Researcher: The target is an ATP-binding cassette domain-containing protein from Oenococcus oeni.

Target sequence: MFRIQVDNLKFKLPNAADPLFVISHLVVKPGEKLAIIGPNETGKTSFLKALISKTESSQIKIHRTIAYVAQGEGFTSESGGEKVKCELNEAFDQHPDILLLDEPTANLDQENQNWLINQITHSRASILIVSHD

Starting minibinder: SPDVPNAMIIIQNPNDPENTPDRARLRATVPTPDAPPRVYPLRFTRDGDRVRIPVFEAEGAPPEEVDRIRRAARILLRFTVGLQ

The predicted pose of the binder on its target:
Amino acid sequence: MFRIQVDNLKFKLPNAADPLFVISHLVVKPGEKLAIIGPNETGKTSFLKALISKTESSQIKIHRTIAYVAQGEGFTSESGGEKVKCELNEAFDQHPDILLLDEPTANLDQENQNWLINQITHSRASILIVSHD
Amino acid sequence: SPDVPNAMIIIQNPNDPENTPDRARLRATVPTPDAPPRVYPLRFTRDGDRVRIPVFEAEGAPPEEVDRIRRAARILLRFTVGLQ
Repeated sequence: MFRIQVDNLKFKLPNAADPLFVISHLVVKPGEKLAIIGPNETGKTSFLKALISKTESSQIKIHRTIAYVAQGEGFTSESGGEKVKCELNEAFDQHPDILLLDEPTANLDQENQNWLINQITHSRASILIVSHD
Repeated sequence: SPDVPNAMIIIQNPNDPENTPDRARLRATVPTPDAPPRVYPLRFTRDGDRVRIPVFEAEGAPPEEVDRIRRAARILLRFTVGLQ
């Protein structure tokens, strides 16, 4: 049984000659933890958004609930980090089948990063984490 | 411009009976635009507070790809076992 199946996904910006990202085949099983890692301009965030929109349904098959936590805003002190933690906590409390985290440690202090690690470790969700190198 | 993305996907199956906080099987998936992804099994070990870089052998993999896989594995482990 899978949570996400992606086949032959090619995403390109309007008027671009080349795809921003390409995924020929990916299967995410229940409870798997995945990191998608690469330089910033490789389309990692766009991939997460494509999963949410299901825009290319013949290429993306998802039959389960999804929660998404976007990358936190800007370089703002502790108040920015608390907003991101609040969003993360709300997402984990939904007990989704699939959780998409976009650079979730940006703006988190060490204590909150340790909290997040504990949440990921104890979650039964399939979790996809986007991070840069 | 090539169709090959620079992204790398590292996967941990928490239901693998070999997994503990100090030991896990991982698999690295390197996407390719026109072929099935290359998949490399790898492992890591942890000894108390001291963390060892995953030991990884990939027959036929280019050296730069092996290095990228090791770096990517460390990033996933940061989230799943607290690797610094």

Modeller: Every structure and binding outcome here is computed, not measured.

Researcher: What does Q12K do in the binder's first strand?

Modeller: Predicted binding is about the same. Gln12 hydrogen-bonds to target Lys33 backbone to backbone, and lysine keeps that bond, which needs no particular side chain. The starting design remains the template, the best so far, on which each candidate is built.

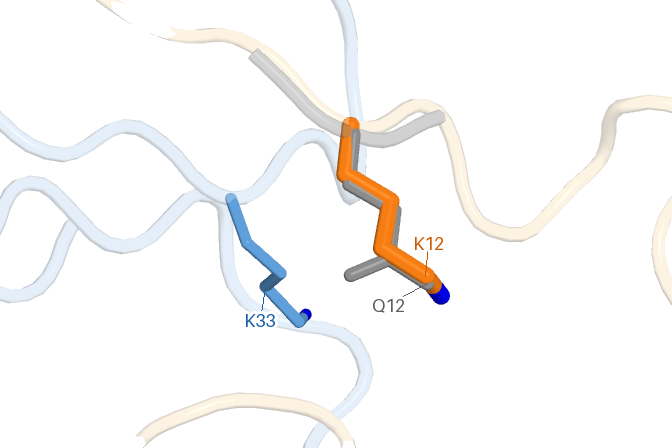
Q12K beside target Lys33, with the old side chain gray, the new one orange and target residues blue. Here and below, any dashes link polar atoms that lie close in one sampled model; the discussion ignores those that don't recur across predictions.

Researcher: And L76Q, in the binder's helix?

Modeller: That is a large predicted loss. Leu76 rests against target strand residues Lys33, Leu34 and Ala35, whereas the glutamine candidate cannot be placed reliably. A polar amide probably suits this largely nonpolar patch badly, so leucine stays.

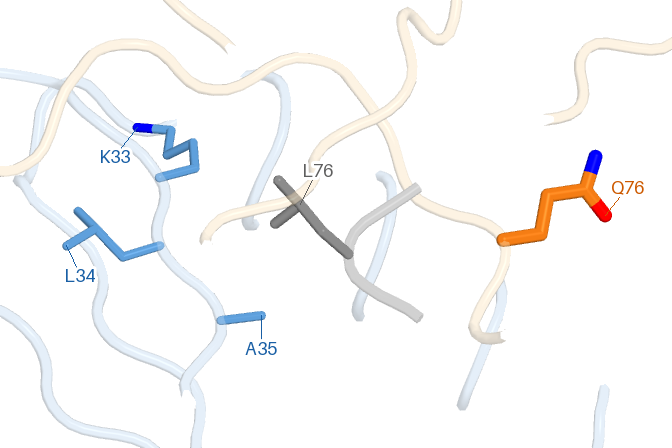
L76Q overlaid on the template's pose, with target Lys33, Leu34 and Ala35.

Researcher: What about A72I, a helical turn earlier?

Modeller: It is a far poorer predicted binder and is dropped. Ala72 sits against target Ile37; with isoleucine, the binding arrangement becomes uncertain. Isoleucine branches right next to the backbone, a shape that may fit this helical site awkwardly.

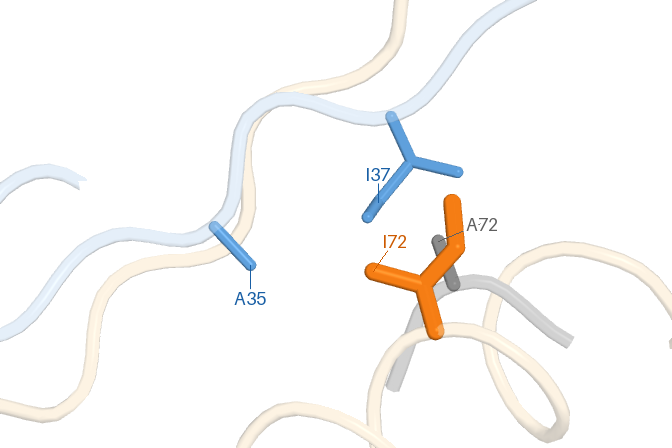
A72I with target Ala35 and Ile37.

Researcher: How does P31V fare, in the second strand?

Modeller: It is predicted to boost binding and becomes the template. Pro31 only grazes target Val22, while valine nestles against Ile23. Valine generally suits strands better than proline, which may help too.

The binder also shifts. Its Ile9 takes over from Met8 in the backbone hydrogen bond to target Ile37, and Met8 now lies against target Phe21 and Lys44. Binder Ile9 leaves target Leu26, and Ile10 loses its backbone bond to target Ala35. The benefit may therefore reflect the whole rearrangement.

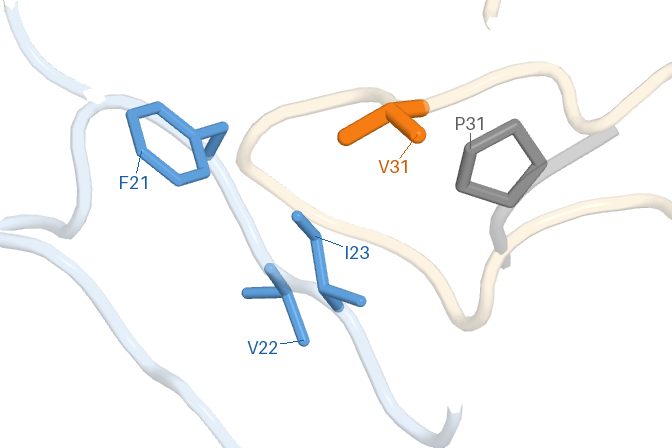
P31V with target Phe21, Val22 and Ile23.

Researcher: What follows from N13Y, in the first strand?

Modeller: A predicted gain, so Tyr13 joins Val31 in the template. Asn13 only brushes target Glu32 and Lys33. Tyrosine leans on Lys33 and forms a backbone hydrogen bond with it, while binder Asn15 gains contact with target Gly31. Tyrosine's preference for strands plausibly helps extend the pairing between the proteins.

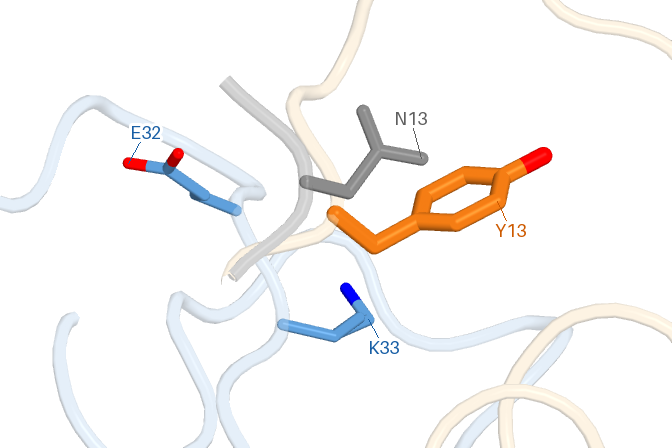
N13Y with target Glu32 and Lys33.

Researcher: And I11W, on the same strand?

Modeller: Predicted binding diminishes sharply, so Ile11 stays. Tryptophan keeps the backbone bond to target Ala35 and adds packing there, and binder Gln12 reaches target Leu26. However, binder Thr32 loses its backbone bond to target Val22, and Leu76 loses contact with target Lys33. Accommodating the bulky ring may unsettle other parts of the interface.

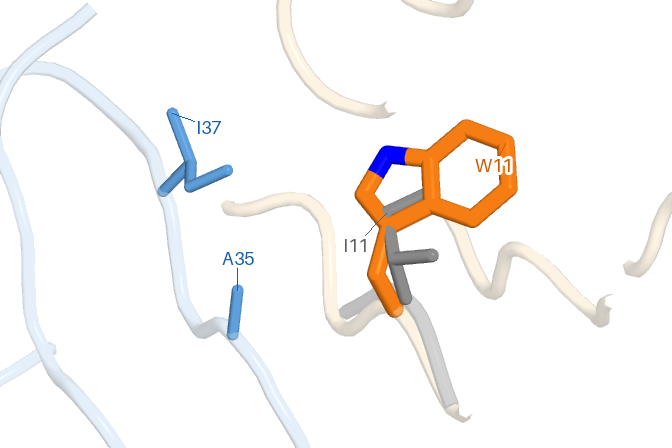
I11W with target Ala35 and Ile37.

Researcher: Back in the helix, what does A72Y do?

Modeller: This candidate is a better predicted binder and becomes the template. Tyrosine retains alanine's contact with target Ile37 and also reaches Asp133, touching it and forming a hydrogen bond. Elsewhere, binder Ile10, Pro14 and Phe79 gain contacts with target Leu34, Glu32 and Leu116, respectively. Set beside isoleucine, this suggests that the site has room for a larger residue of suitable shape, here a flat ring with a polar tip.

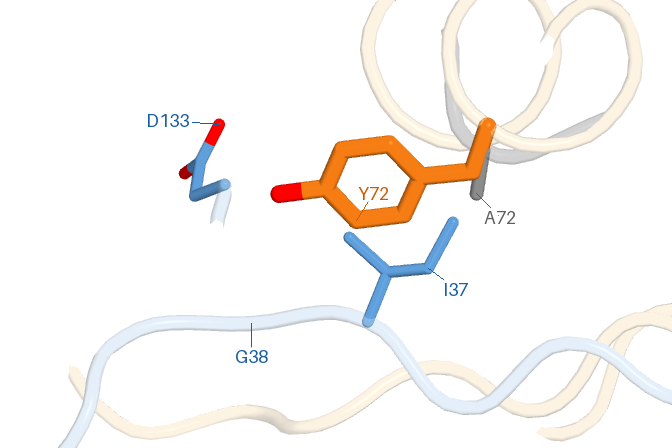
A72Y with target Ile37, Gly38 and Asp133.

Researcher: How does Q12R compare with that template?

Modeller: It is a predicted loss and is not kept. By now, Gln12 hydrogen-bonds to target Glu32 and the backbone of Val27, and rests on Leu34. Arginine keeps the Leu34 contact and makes a salt bridge with Glu32, but gives up the Val27 bond and brings its positive charge near target Lys29. Binder Pro14 also parts from Glu32. These costs seem to outweigh the salt bridge and new contacts elsewhere with target Pro30 and Leu20.

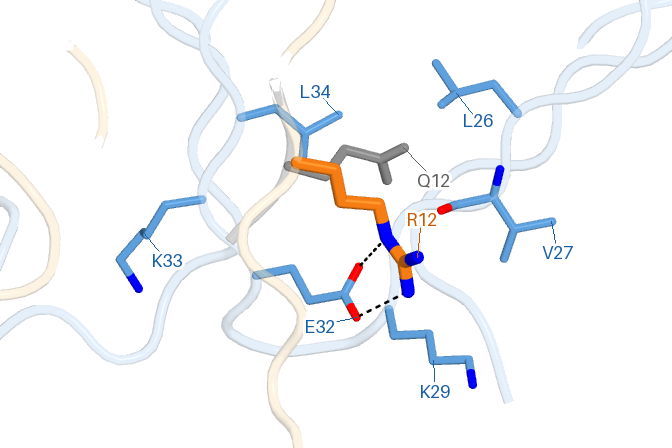
Q12R with target Val27, Lys29, Glu32 and Leu34 among its neighbors.

Researcher: And Q12L at the same position?

Modeller: It is a much poorer predicted binder, with no dependable placement on the target, so glutamine stays. Leucine's side chain cannot form glutamine's hydrogen bonds, which probably matter in this pose. Lysine may have been tolerated earlier because position 12 then engaged the target through its backbone alone.

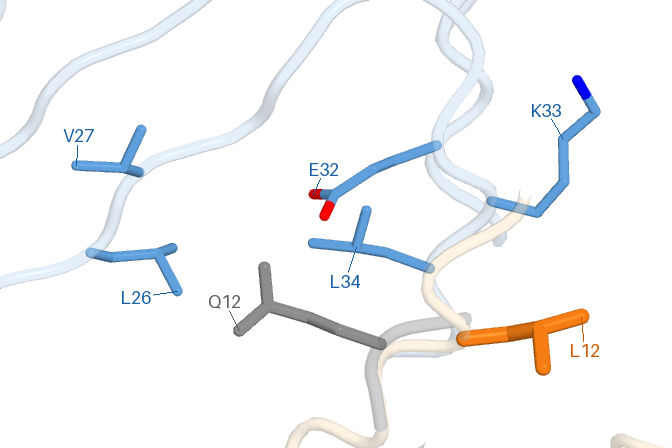
Q12L overlaid on the template's pose, with target Leu26, Val27, Glu32, Lys33 and Leu34.

Researcher: What happens with R23G, in the second strand?

Modeller: A large predicted loss leaves the template as it is. Neither residue contacts the target consistently, yet binder Phe79 loses its packing with target Leu116 and its hydrogen bond to Thr121. Binder Pro14 leaves target Glu32, although Pro37 gains target Ser24. Flexible glycine may loosen the strand, affecting the interface indirectly.

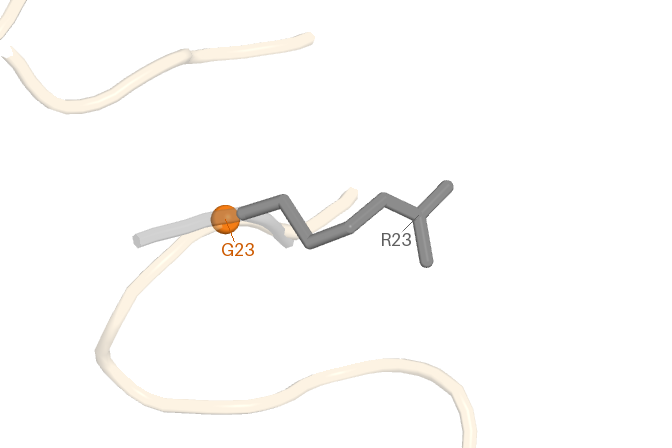
R23G, with no target residue near enough to draw.

Researcher: What about N15D, in the loop after the first strand?

Modeller: There is no clear predicted change, and Asn15 is retained. Similarly sized aspartate touches target Gly31 just as asparagine does. Binder Pro14 loses contact with target Glu32, apparently at little cost.

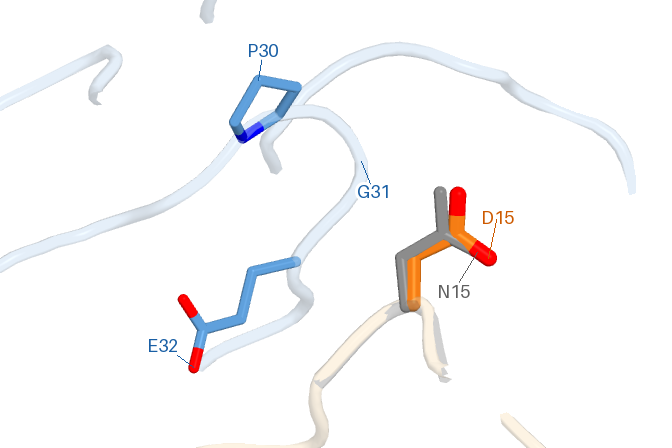
N15D with target Pro30, Gly31 and Glu32.

Researcher: And P5R, in the N-terminal loop?

Modeller: Predicted binding holds level, so the template keeps proline. Pro5 skims target Pro39, and arginine skims Pro39 and Thr42. Neither seems engaged enough to matter much.

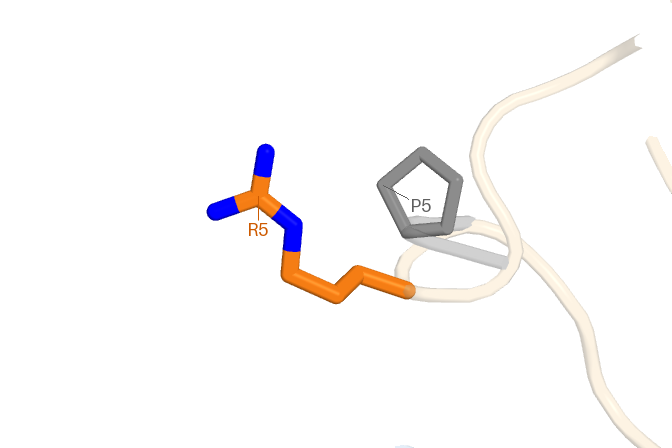
P5R, with no target residue within drawing range.

Researcher: How does the helix replacement R71V fare?

Modeller: It is predicted to diminish binding greatly and is set aside. Neither residue has a lasting target contact, so direct contacts do not explain this. Elsewhere, binder Gln12 and Pro14 lose interactions with target Glu32, and Phe79 with Leu116, while binder Asn15 picks up target Pro30 and Glu32. Valine's weaker preference for helices might be responsible.

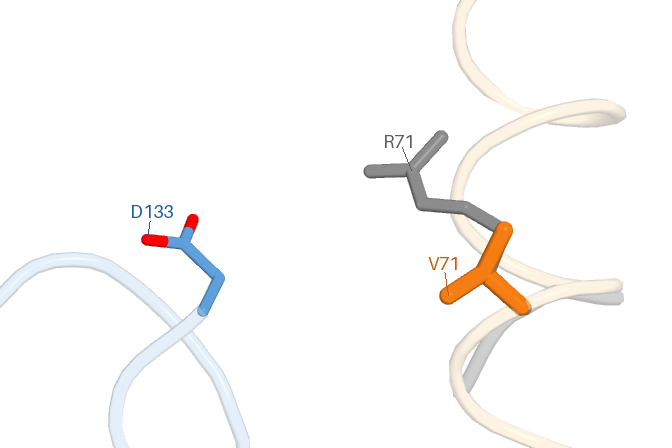
R71V with target Asp133.

Researcher: What does R68K do, in the same helix?

Modeller: It gives a poorer predicted binder, so Arg68 stays. Arginine just reaches target Asp133, while lysine makes no consistent contact. Both are positive, so arginine's longer reach may count, though such a faint contact is thin evidence.

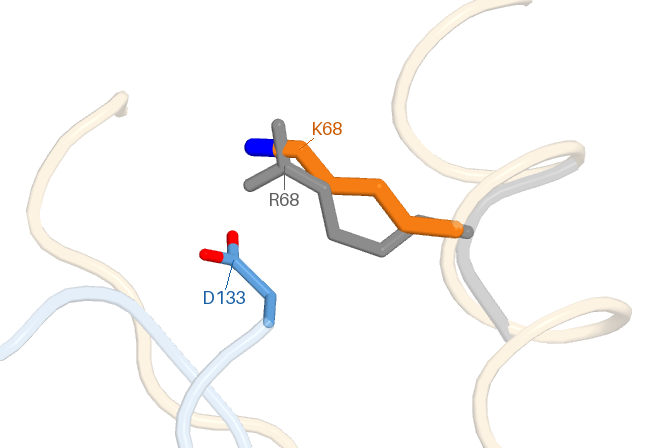
R68K with target Asp133.

Researcher: And A7H, just before the first strand?

Modeller: The prediction is essentially unchanged, and alanine is kept. Both residues lightly touch the target loop at Gly38, Pro39 and Thr42. Binder Met8 gains contact with target Gly43, without evident benefit.

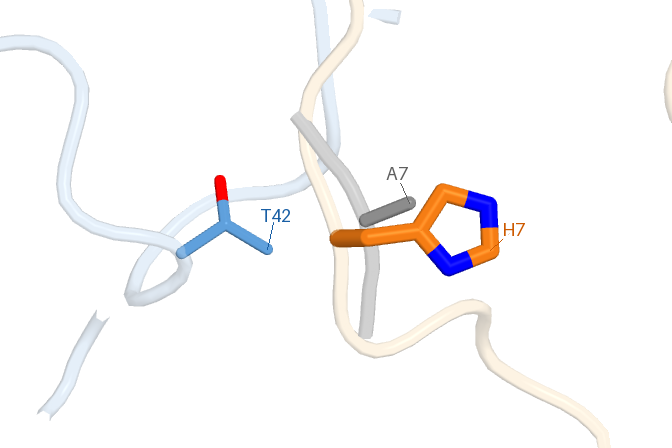
A7H with target Thr42.

Researcher: What about I75V, in the helix?

Modeller: It is neither a predicted gain nor a loss, and Ile75 remains. Both side chains lie against target Ile37, so the smaller hydrophobic group appears sufficient, even though binder Pro14 loses contact with target Glu32.

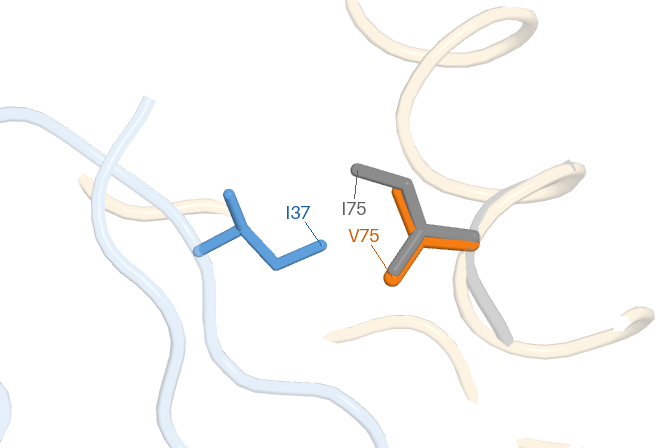
I75V with target Ile37.

Researcher: And F56D, in a binder loop?

Modeller: It is a comparable predicted binder, leaving the template unchanged. Neither residue engages the target steadily, which probably explains why such different chemistry has so little effect.

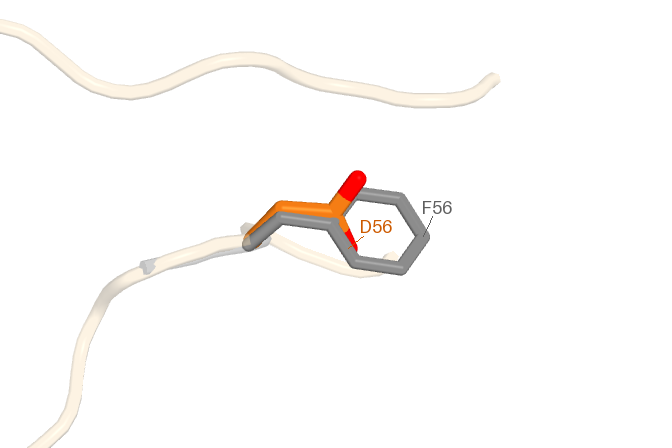
F56D, with no target residue close enough to show.

Researcher: Which candidate ranks highest overall?

Modeller: The one carrying N13Y+P31V+A72Y, a far better predicted binder than the start, with a confidently modelled interface.

Its sequence: SPDVPNAMIIIQYPNDPENTPDRARLRATVVTPDAPPRVYPLRFTRDGDRVRIPVFEAEGAPPEEVDRIRRYARILLRFTVGLQ

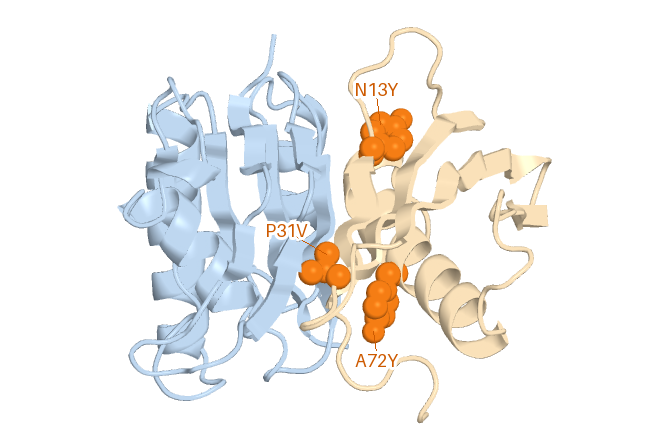
The final complex, with the target pale blue, the binder pale orange and the side chains changed by N13Y+P31V+A72Y as orange spheres.

Researcher: What does this target want from a binder?

Modeller: The predictions favor a strand that pairs with the target's own, with binder Ile9, Ile11 and Tyr13 making backbone bonds to target Ile37, Ala35 and Lys33. Alongside it, they favor nonpolar side chains, with binder Met8 and Val31 covering target Phe21, Val31 also meeting Ile23, and Ile10 against target Leu26, Leu34 and Ile36. In this pose, position 12 does best with glutamine's neutral, hydrogen-bonding amide.

On the binder's helix, they favor Tyr72 spanning target Ile37 and Asp133, isoleucine or valine at 75, and hydrophobic Leu76. Binder Phe79, never varied, sits among target Leu116, Ile117, Ile120 and Ile129.

They disfavor tryptophan at 11, arginine or leucine at 12, proline at 31, isoleucine at 72 and glutamine at 76. They also favor keeping binder Arg23, Arg68 and Arg71, so a residue with little target contact is not necessarily free to change.